The target was the small subunit of anthranilate 1,2-dioxygenase from Alphaproteobacteria. The site on it combined an exposed strand, a neighbouring helix bearing both charged and nonpolar side chains, and the surrounding loops.

Target sequence: MDGAVSIGTDVQFQIERMITDYAHAIDDDRLEMWPEFFTDDCSYRIINRENYAKGRRVGIMDCSSKGMLRDRILALREANVYEPHCYRHLQSGIRIVGDKDGAYQVETSFMIVRTMQEGDMSLFCAGKFIDEIVFEGSLPRFRKRIVVTDSNRIHTLIVIPI

The binder was a 70-residue miniprotein with three strands and a helix.

Starting sequence: MSRRRGRVASVELPVRDEDGELIARLYAFARLGSPHINVYLDIYKEDEELVLEGQAEIRRRVREEVRRRR

The two are predicted to dock like this:
Amino acid sequence: MDGAVSIGTDVQFQIERMITDYAHAIDDDRLEMWPEFFTDDCSYRIINRENYAKGRRVGIMDCSSKGMLRDRILALREANVYEPHCYRHLQSGIRIVGDKDGAYQVETSFMIVRTMQEGDMSLFCAGKFIDEIVFEGSLPRFRKRIVVTDSNRIHTLIVIPI
Amino acid sequence: MSRRRGRVASVELPVRDEDGELIARLYAFARLGSPHINVYLDIYKEDEELVLEGQAEIRRRVREEVRRRR
């Protein structure tokens, strides 16, 4: 109750829709769309929960512009760097927790099932997205996305973005 | 005939502490003609300073590999 953000329903629905569309794009292997969800001077990080809480600056993935995101996808398509697999994002609890200078602070719980080409299905990753979202005109975009993973012990090379 | 390996330079770098213990493996990919280097990290032990040093080193090495393929 205290500290609740008063957000118009249109803004909340647009933010929720973008977060939903993001997950579908990744899960449908439309990775070329991934960078287009971000602003030009965005940041994207993947970091485990313990290191995030400690304020560590180094994560297992760190991109500091849309150009880097685009290049990462191009490199992924050109290099044979991983065994084929797909994700299924399950997201819930999308919560706008703040609004500062036109940037919305948003948290989302997530879980990802990974299915390998041969059919093996496993719980790959669970955690929280911590986002800063701005509107460019009428369209929401991530200025920042921090993927906070719950596991602090499992190191699997993450190639497809979360 | 164009080969995909010739269009993307790649380097792997194991990062070890002074006792030789493996603390991380870094992987870097650079498309020829791109100003960007894509670094992936697999971290086994907490040592932020060594990981940052490793990131600088792998960036240097992949730039060298790009030059070799021109």

All structures and outcomes were computed rather than measured, with effects on binding predicted from models of each interface. Each candidate was made from and compared with the baseline, meaning the best design up to that point.

## Candidate 1: Glu46→Tyr

In the starting design, binder loop residue Glu46 hydrogen-bonded to target Asn51. With tyrosine there, the design ranked better and became the baseline. Tyr46 lay against target Asn51, Arg56 and Val58 and hydrogen-bonded to the Val58 backbone, although binder Glu48 stopped packing against that valine. The ring probably helped by covering more of the target loop while still offering a polar group.

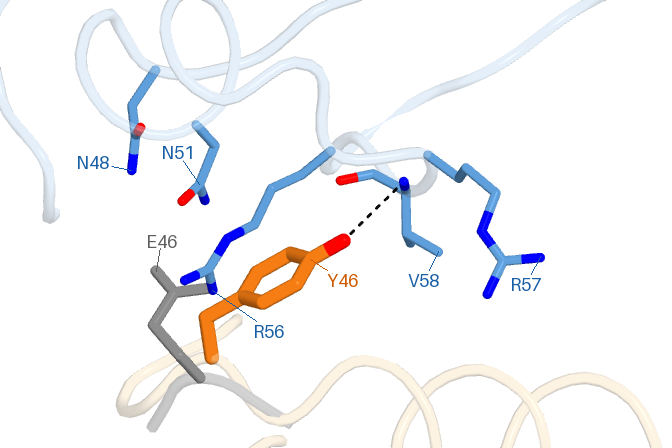
Glu46→Tyr near target Asn51, Arg56 and Val58, with the old side chain in gray, the new one in orange and target residues in blue. Here and below, any dashes link polar atoms that lie close in one sampled model; the text counts only contacts that most of the models share.

## Candidate 2: Glu49→Gln

Glu49, in the binder helix, only grazed target Arg57. The swap to glutamine was predicted to bind worse and was dropped. Gln49 made no lasting contact with the target. Removing the negative charge may have cost a longer-range attraction to the arginine.

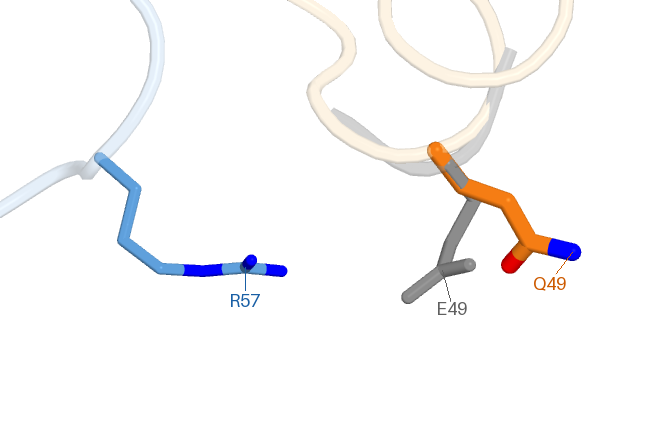
Glu49→Gln beside target Arg57.

## Candidate 3: Arg3→Glu and Val8→Tyr

Binder loop residue Arg3 had no steady partner, while Val8, on the first strand, rested on target Glu78. Together the swaps weakened the modelled interaction, and neither was kept. Glu3 also found no partner. Tyr8 reached target Glu78 and Ala79, but binder Arg31 lost contact with target Ala75. Either the bulkier ring or the charge reversal could have been responsible.

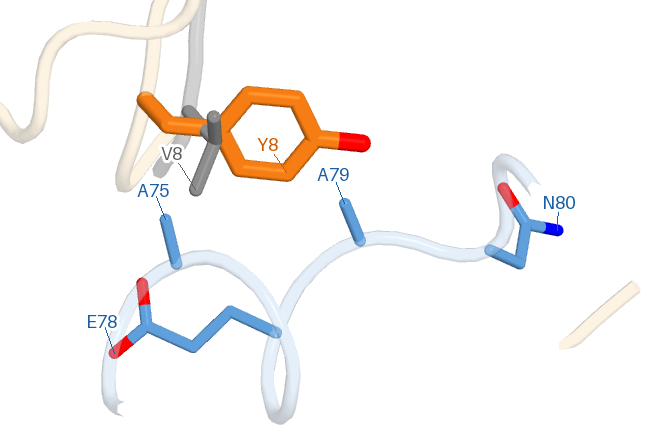
Val8→Tyr with target Ala75, Glu78 and Ala79.

## Candidate 4: His36→Lys

His36, in a binder loop, sat against Gly67, Met68 and Asp71 of the target helix. Lysine ranked far worse, so histidine stayed. The modelling gave no reliable pose from which to read new contacts. A long, flexible, positive side chain may have fitted this spot poorly, but the cause remained uncertain.

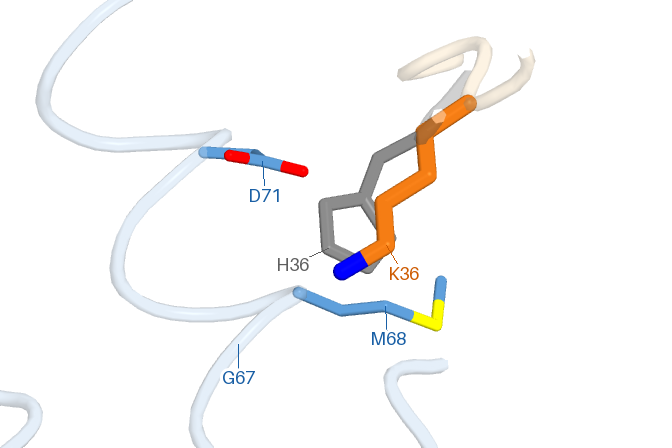
His36→Lys near target Gly67, Met68 and Asp71.

## Candidate 5: Arg31→Val

From the binder's second strand, Arg31 formed salt bridges with target Asp71 and Glu78 and touched Leu74 and Ala75. Valine made the modelled interaction far stronger and was carried forward.

Val31 packed against target Asp71 and Leu74, and binder Phe29 exchanged target Val81 for Asp71, Arg72 and Ala75. Binder Val8 lost its contact with target Glu78, and binder Asn38 its hydrogen bond to target Asp71. A compact side chain suited to strands probably let the sheet settle more snugly on the target helix. Exposed salt bridges can be worth little, since water already satisfies their charges.

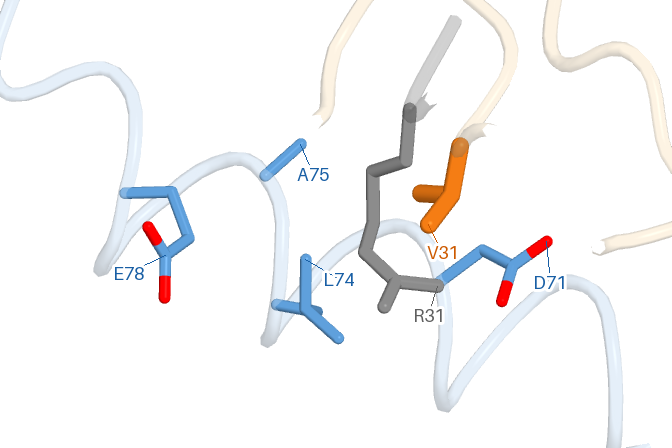
Arg31→Val with target Asp71, Leu74, Ala75 and Glu78.

## Candidate 6: Asn38→Glu

Asn38, on the binder's third strand, packed against target Met68 and Arg72, hydrogen-bonding to the methionine's backbone and to the arginine. The glutamate version was predicted to bind far worse and was set aside. Glu38 still touched Met68 and formed a salt bridge with Arg72, but it lost the backbone bond and came close to the negative target Asp71. Binder Tyr44 also parted from target Arg153. Repulsion and the missing hydrogen-bond donor likely outweighed the new ion pair.

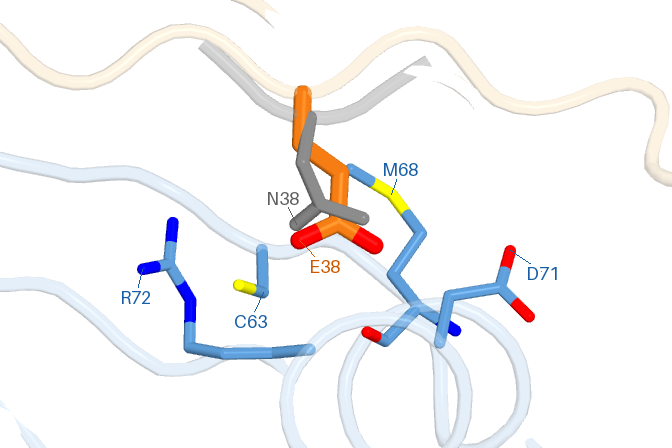
Asn38→Glu among target Met68, Asp71 and Arg72.

## Candidate 7: Phe29→Tyr

Phe29, on the binder's second strand, lay across target Asp71, Arg72 and Ala75. Adding a hydroxyl made the design rank worse, and phenylalanine was retained. Tyr29 kept only the Ala75 contact, while binder Asn38 lost both its packing and its hydrogen bond with target Arg72. The longer, more polar side chain apparently could not take the same seat and disturbed its neighbour.

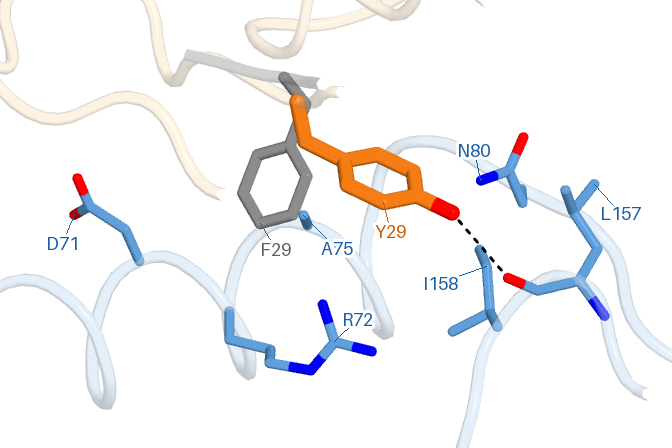
Phe29→Tyr with target Asp71, Arg72 and Ala75.

## Candidate 8: Asn38→Asp

This swap put an acid of similar size in place of binder Asn38, whose amide bonded to target Arg72 and the Met68 backbone. The modelled interaction became far weaker, leaving the baseline unchanged. Asp38 packed and formed a salt bridge with Arg72 but no longer engaged Met68. With both acids faring poorly, the likely common cause was that a carboxylate cannot donate a hydrogen bond as the amide does, and is costly to bury.

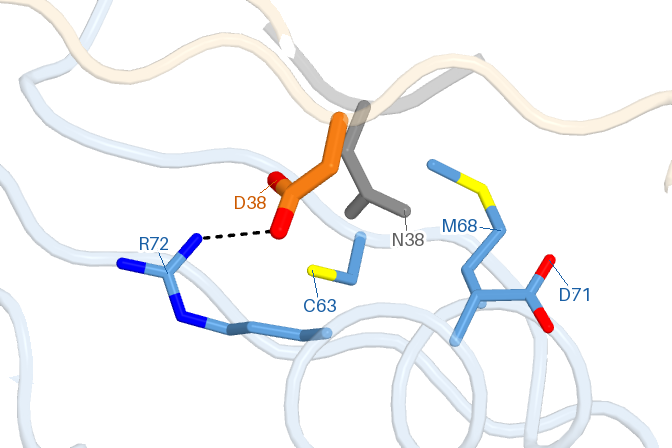
Asn38→Asp near target Cys63, Met68, Asp71 and Arg72.

## Candidate 9: Tyr46→Ile

In this baseline, binder loop residue Tyr46 covered target Asn51, Arg56 and Val58 and hydrogen-bonded to the backbone of Arg57 and Val58. Isoleucine was predicted to bind worse and was not adopted. Ile46 touched only Arg56, and binder Glu48 shifted its packing from target Arg57 to Val58. Nonpolar bulk alone seemed unable to replace tyrosine's reach and hydrogen bonding.

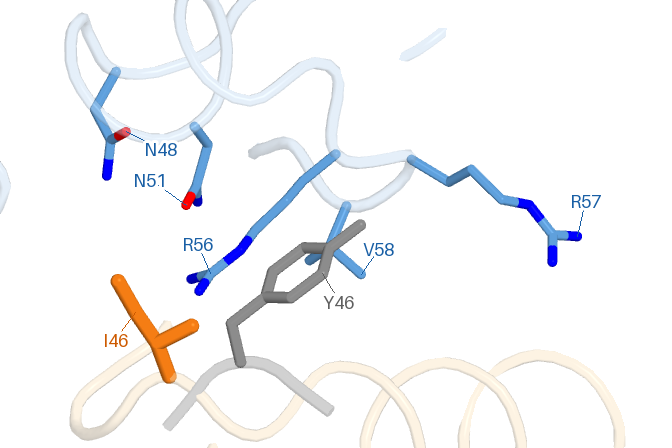
Tyr46→Ile beside target Asn51, Arg56, Arg57 and Val58.

## Candidate 10: Asp42→Ile and Val51→Leu

Asp42, on the binder's third strand, formed a salt bridge with target Arg153, and Val51, in the binder helix, touched target Val58. The pair ranked better, and both swaps entered the baseline.

Ile42 lay along target His155, Thr156 and Leu157, while Leu51 stayed on Val58. Binder Ile43 gained contact with target Ile60, binder Tyr44 moved from target Arg153 to His155, and binder Glu48 lost a salt bridge to target Arg57. Broader packing along the strand was a plausible cause, but leucine also suits helices better than valine, and neither swap was tried alone.

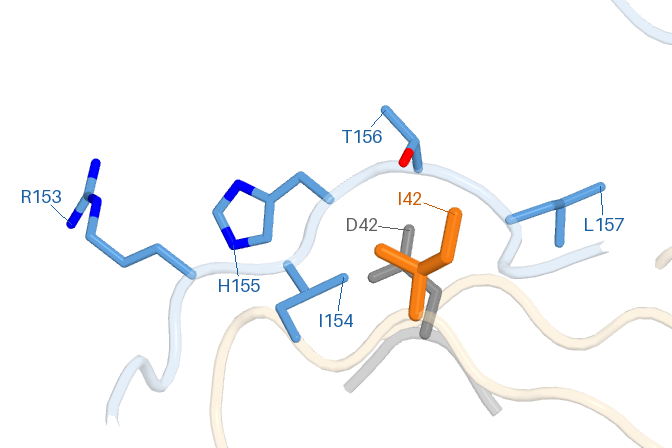
Asp42→Ile with target Arg153, His155, Thr156 and Leu157.

## Candidate 11: Arg5→Leu

Binder loop residue Arg5 made only glancing contact with target Glu78, Ala79 and Val81. Leucine left predicted binding about the same and was not carried forward. Leu5 merely brushed Ala79, suggesting that the position was too peripheral for either side chain to matter much.

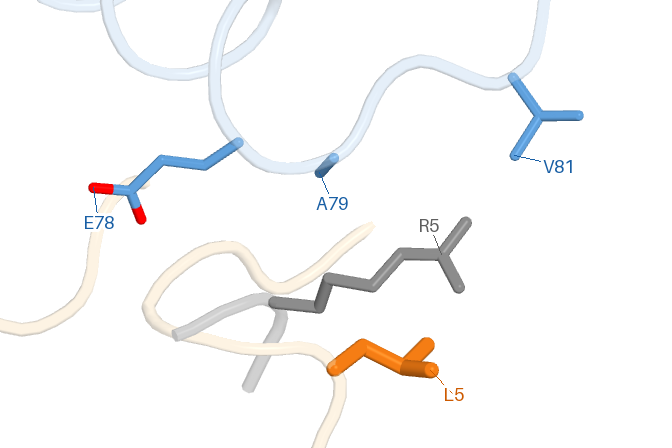
Arg5→Leu near target Glu78, Ala79 and Val81.

## Candidate 12: Asn38→Asp and Leu41→Pro

Both swaps fell on the binder's third strand, where Asn38 bonded to target Met68 and Arg72, and Leu41 met target Ile60 through packing and a backbone-to-backbone hydrogen bond. The candidate ranked far worse and was discarded. Asp38 sat near the like charge of target Asp71, and binder Phe29 lost contact with target Asp71 and Arg72. Pro41, which has no backbone NH, still touched Ile60 but lost the hydrogen bond. Aspartate alone had already been very costly, so proline's share was unclear.

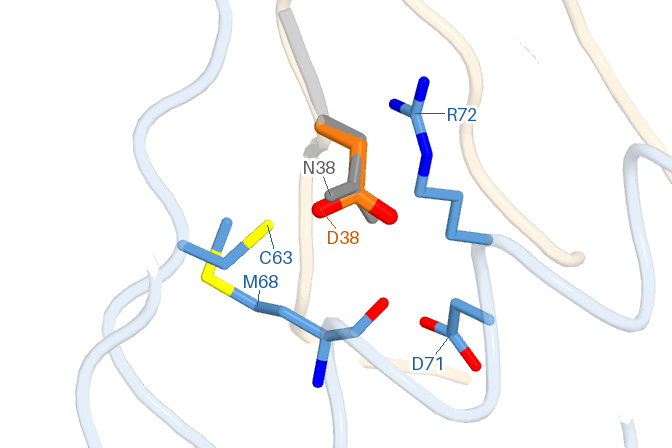
Asn38→Asp with target Met68, Asp71 and Arg72.

## Candidate 13: His36→Gln and Asn38→Phe

Binder His36 rested on target Gly67 and Met68, close to where binder Asn38 bonded to target Met68 and Arg72. Swapping both weakened the modelled interaction, and the baseline held. Gln36 touched only Met68. Phe38 packed against target Met61, Cys63 and Arg72 without the amide's hydrogen bonds, and binder Phe29 lost its contacts with the target helix. The new ring may have crowded Phe29, though a cost from glutamine could not be excluded.

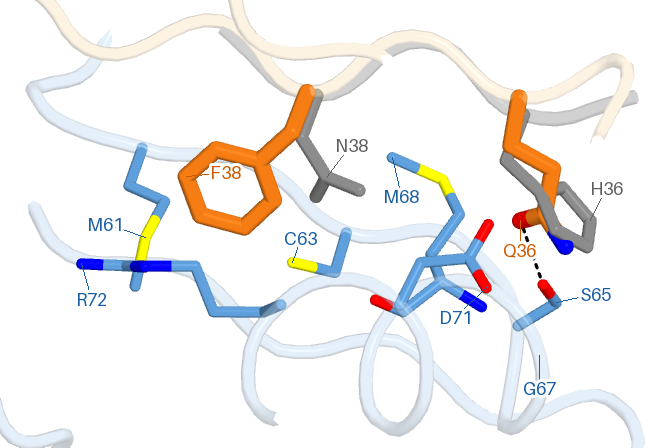
Asn38→Phe and His36→Gln with target Met61, Cys63, Gly67, Met68 and Arg72.

## Candidate 14: Gln55→Ile and Arg69→Leu

In the binder helix, Gln55 scarcely reached target Val58, and Arg69 had no regular contact with the target. This candidate ranked about level with the baseline, which stayed in place. Ile55 packed against Val58, while Leu69 remained unengaged. Binder Arg5 gained contact with target Ala79, and binder Tyr40 a hydrogen bond to target Arg72. The contacts did not explain why these additions brought no benefit.

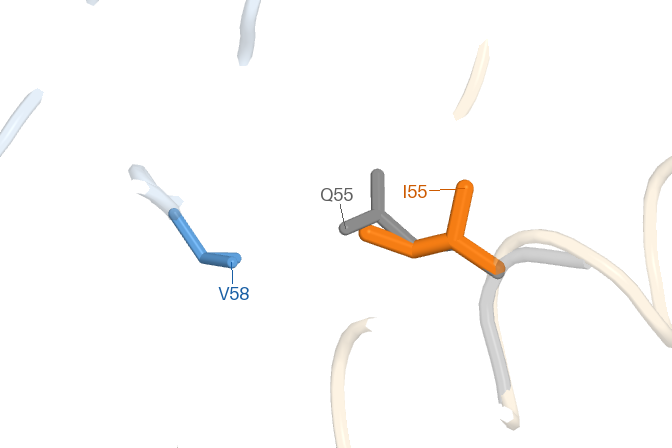
Gln55→Ile beside target Val58.

## Candidate 15: Leu41→Ala

Leu41, on the binder's third strand, engaged target Ile60 with both side chain and backbone. Trimming it to alanine left the modelled interaction essentially unchanged, and leucine stayed. Ala41 kept the backbone hydrogen bond, though neither it nor binder Ile43 packed against Ile60 any longer. Binder Arg5 and Gln55 picked up target Ala79 and Val58, respectively. The backbone pairing probably mattered more here than the side chain.

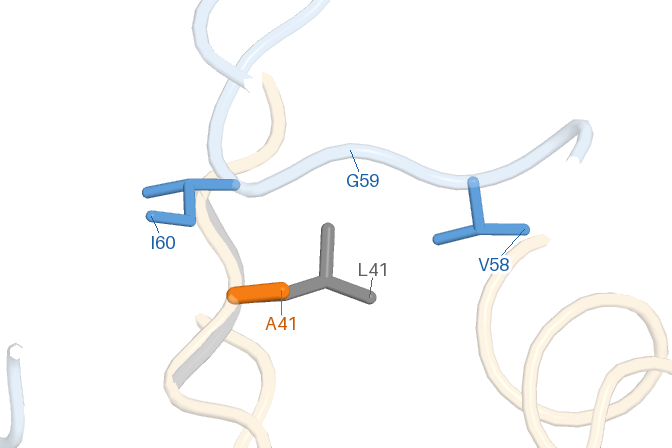
Leu41→Ala with target Val58, Gly59 and Ile60.

## Candidate 16: Glu48→Trp

Glu48, in the binder helix, lay against target Arg57 and hydrogen-bonded to its backbone. Tryptophan was predicted to bind worse and was not kept. Trp48 only skimmed target Val58, binder Tyr46 lost its bond to the Arg57 backbone, and binder Ile43 slid from target Ile60 to Gly59. The large ring seemingly disrupted the polar contacts along this loop without finding a surface to cover.

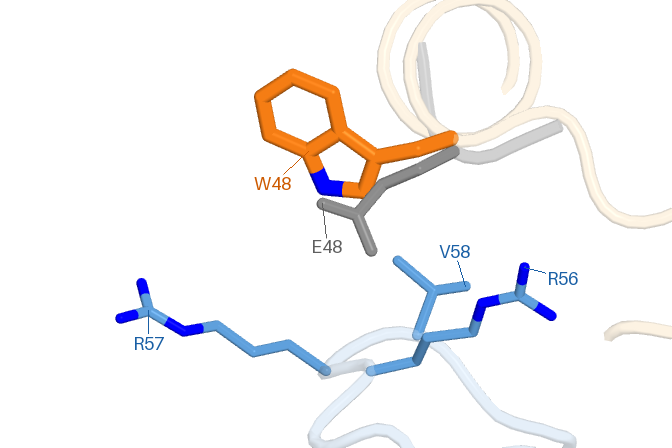
Glu48→Trp near target Arg56, Arg57 and Val58.

## Candidate 17: His36→Asp

Binder loop residue His36 touched target Gly67 and Met68. With aspartate the design ranked about the same, so the baseline was retained. Asp36 kept the Met68 contact but lay near the negative target Asp71, and the contacts did not explain why this was tolerated. The histidine ring appeared dispensable. The contrast with lysine might have reflected length, charge or the earlier baseline, which still carried Arg31.

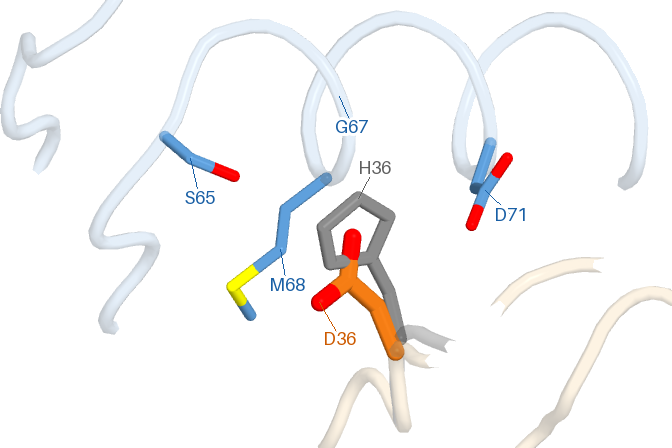
His36→Asp with target Ser65, Gly67, Met68 and Asp71.

## Candidate 18: Leu41→Ala and Gln55→Ile

Binder strand residue Leu41 paired with and packed against target Ile60, while binder helix residue Gln55 lightly touched target Val58. Predicted binding showed no clear change, and neither swap was adopted. Ala41 preserved the backbone bond and Ile55 packed against Val58, but binder positions 41 and 43 lost their packing on Ile60. This agreed with the earlier signs that both swaps were close to neutral.

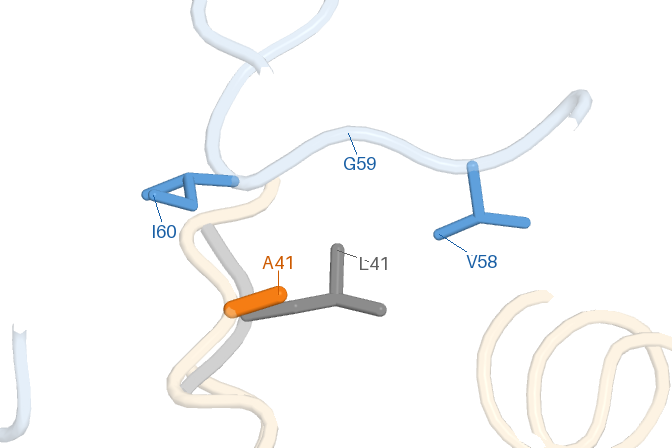
Leu41→Ala alongside target Val58, Gly59 and Ile60.

## The best design and what the predictions favored

Candidate 10 was the best overall, carrying Arg31→Val, Asp42→Ile, Glu46→Tyr and Val51→Leu. It ranked far better than the start, and its interface was predicted with confidence.

Final sequence: MSRRRGRVASVELPVRDEDGELIARLYAFAVLGSPHINVYLIIYKYDEELLLEGQAEIRRRVREEVRRRR

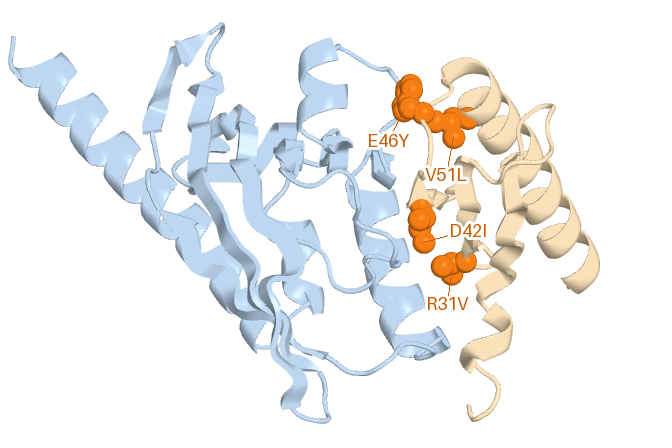
The whole final complex, with the target in pale blue, the binder in pale orange and side chains that differ from the start as orange spheres.

Against the target helix, the predictions favored a compact nonpolar residue at binder position 31, phenylalanine at 29, and asparagine at 38, whose neutral amide bonded to both target Arg72 and the Met68 backbone. Along the target strand, they favored keeping the backbone bond from binder position 41 to Ile60, with either leucine or alanine. Binder Tyr40, never varied, lay between that strand and target Leu157 and Ile158.

At the target loop from Arg56 to Val58, the preferred binder side chains both packed and hydrogen-bonded to the backbone: tyrosine at 46 and glutamate at 48. Glutamate was also preferred nearby at 49. Nonpolar Ile42 and Leu51 were favored as a pair, whereas the swaps at binder positions 5, 55 and 69 made little difference.

The predictions argued most strongly against an acid at binder position 38 or lysine at 36, and also against tyrosine at 29, isoleucine at 46 and tryptophan at 48. Salt bridges were a poor guide at this site, where close packing and hydrogen bonds to the target backbone more often went with better predicted binding.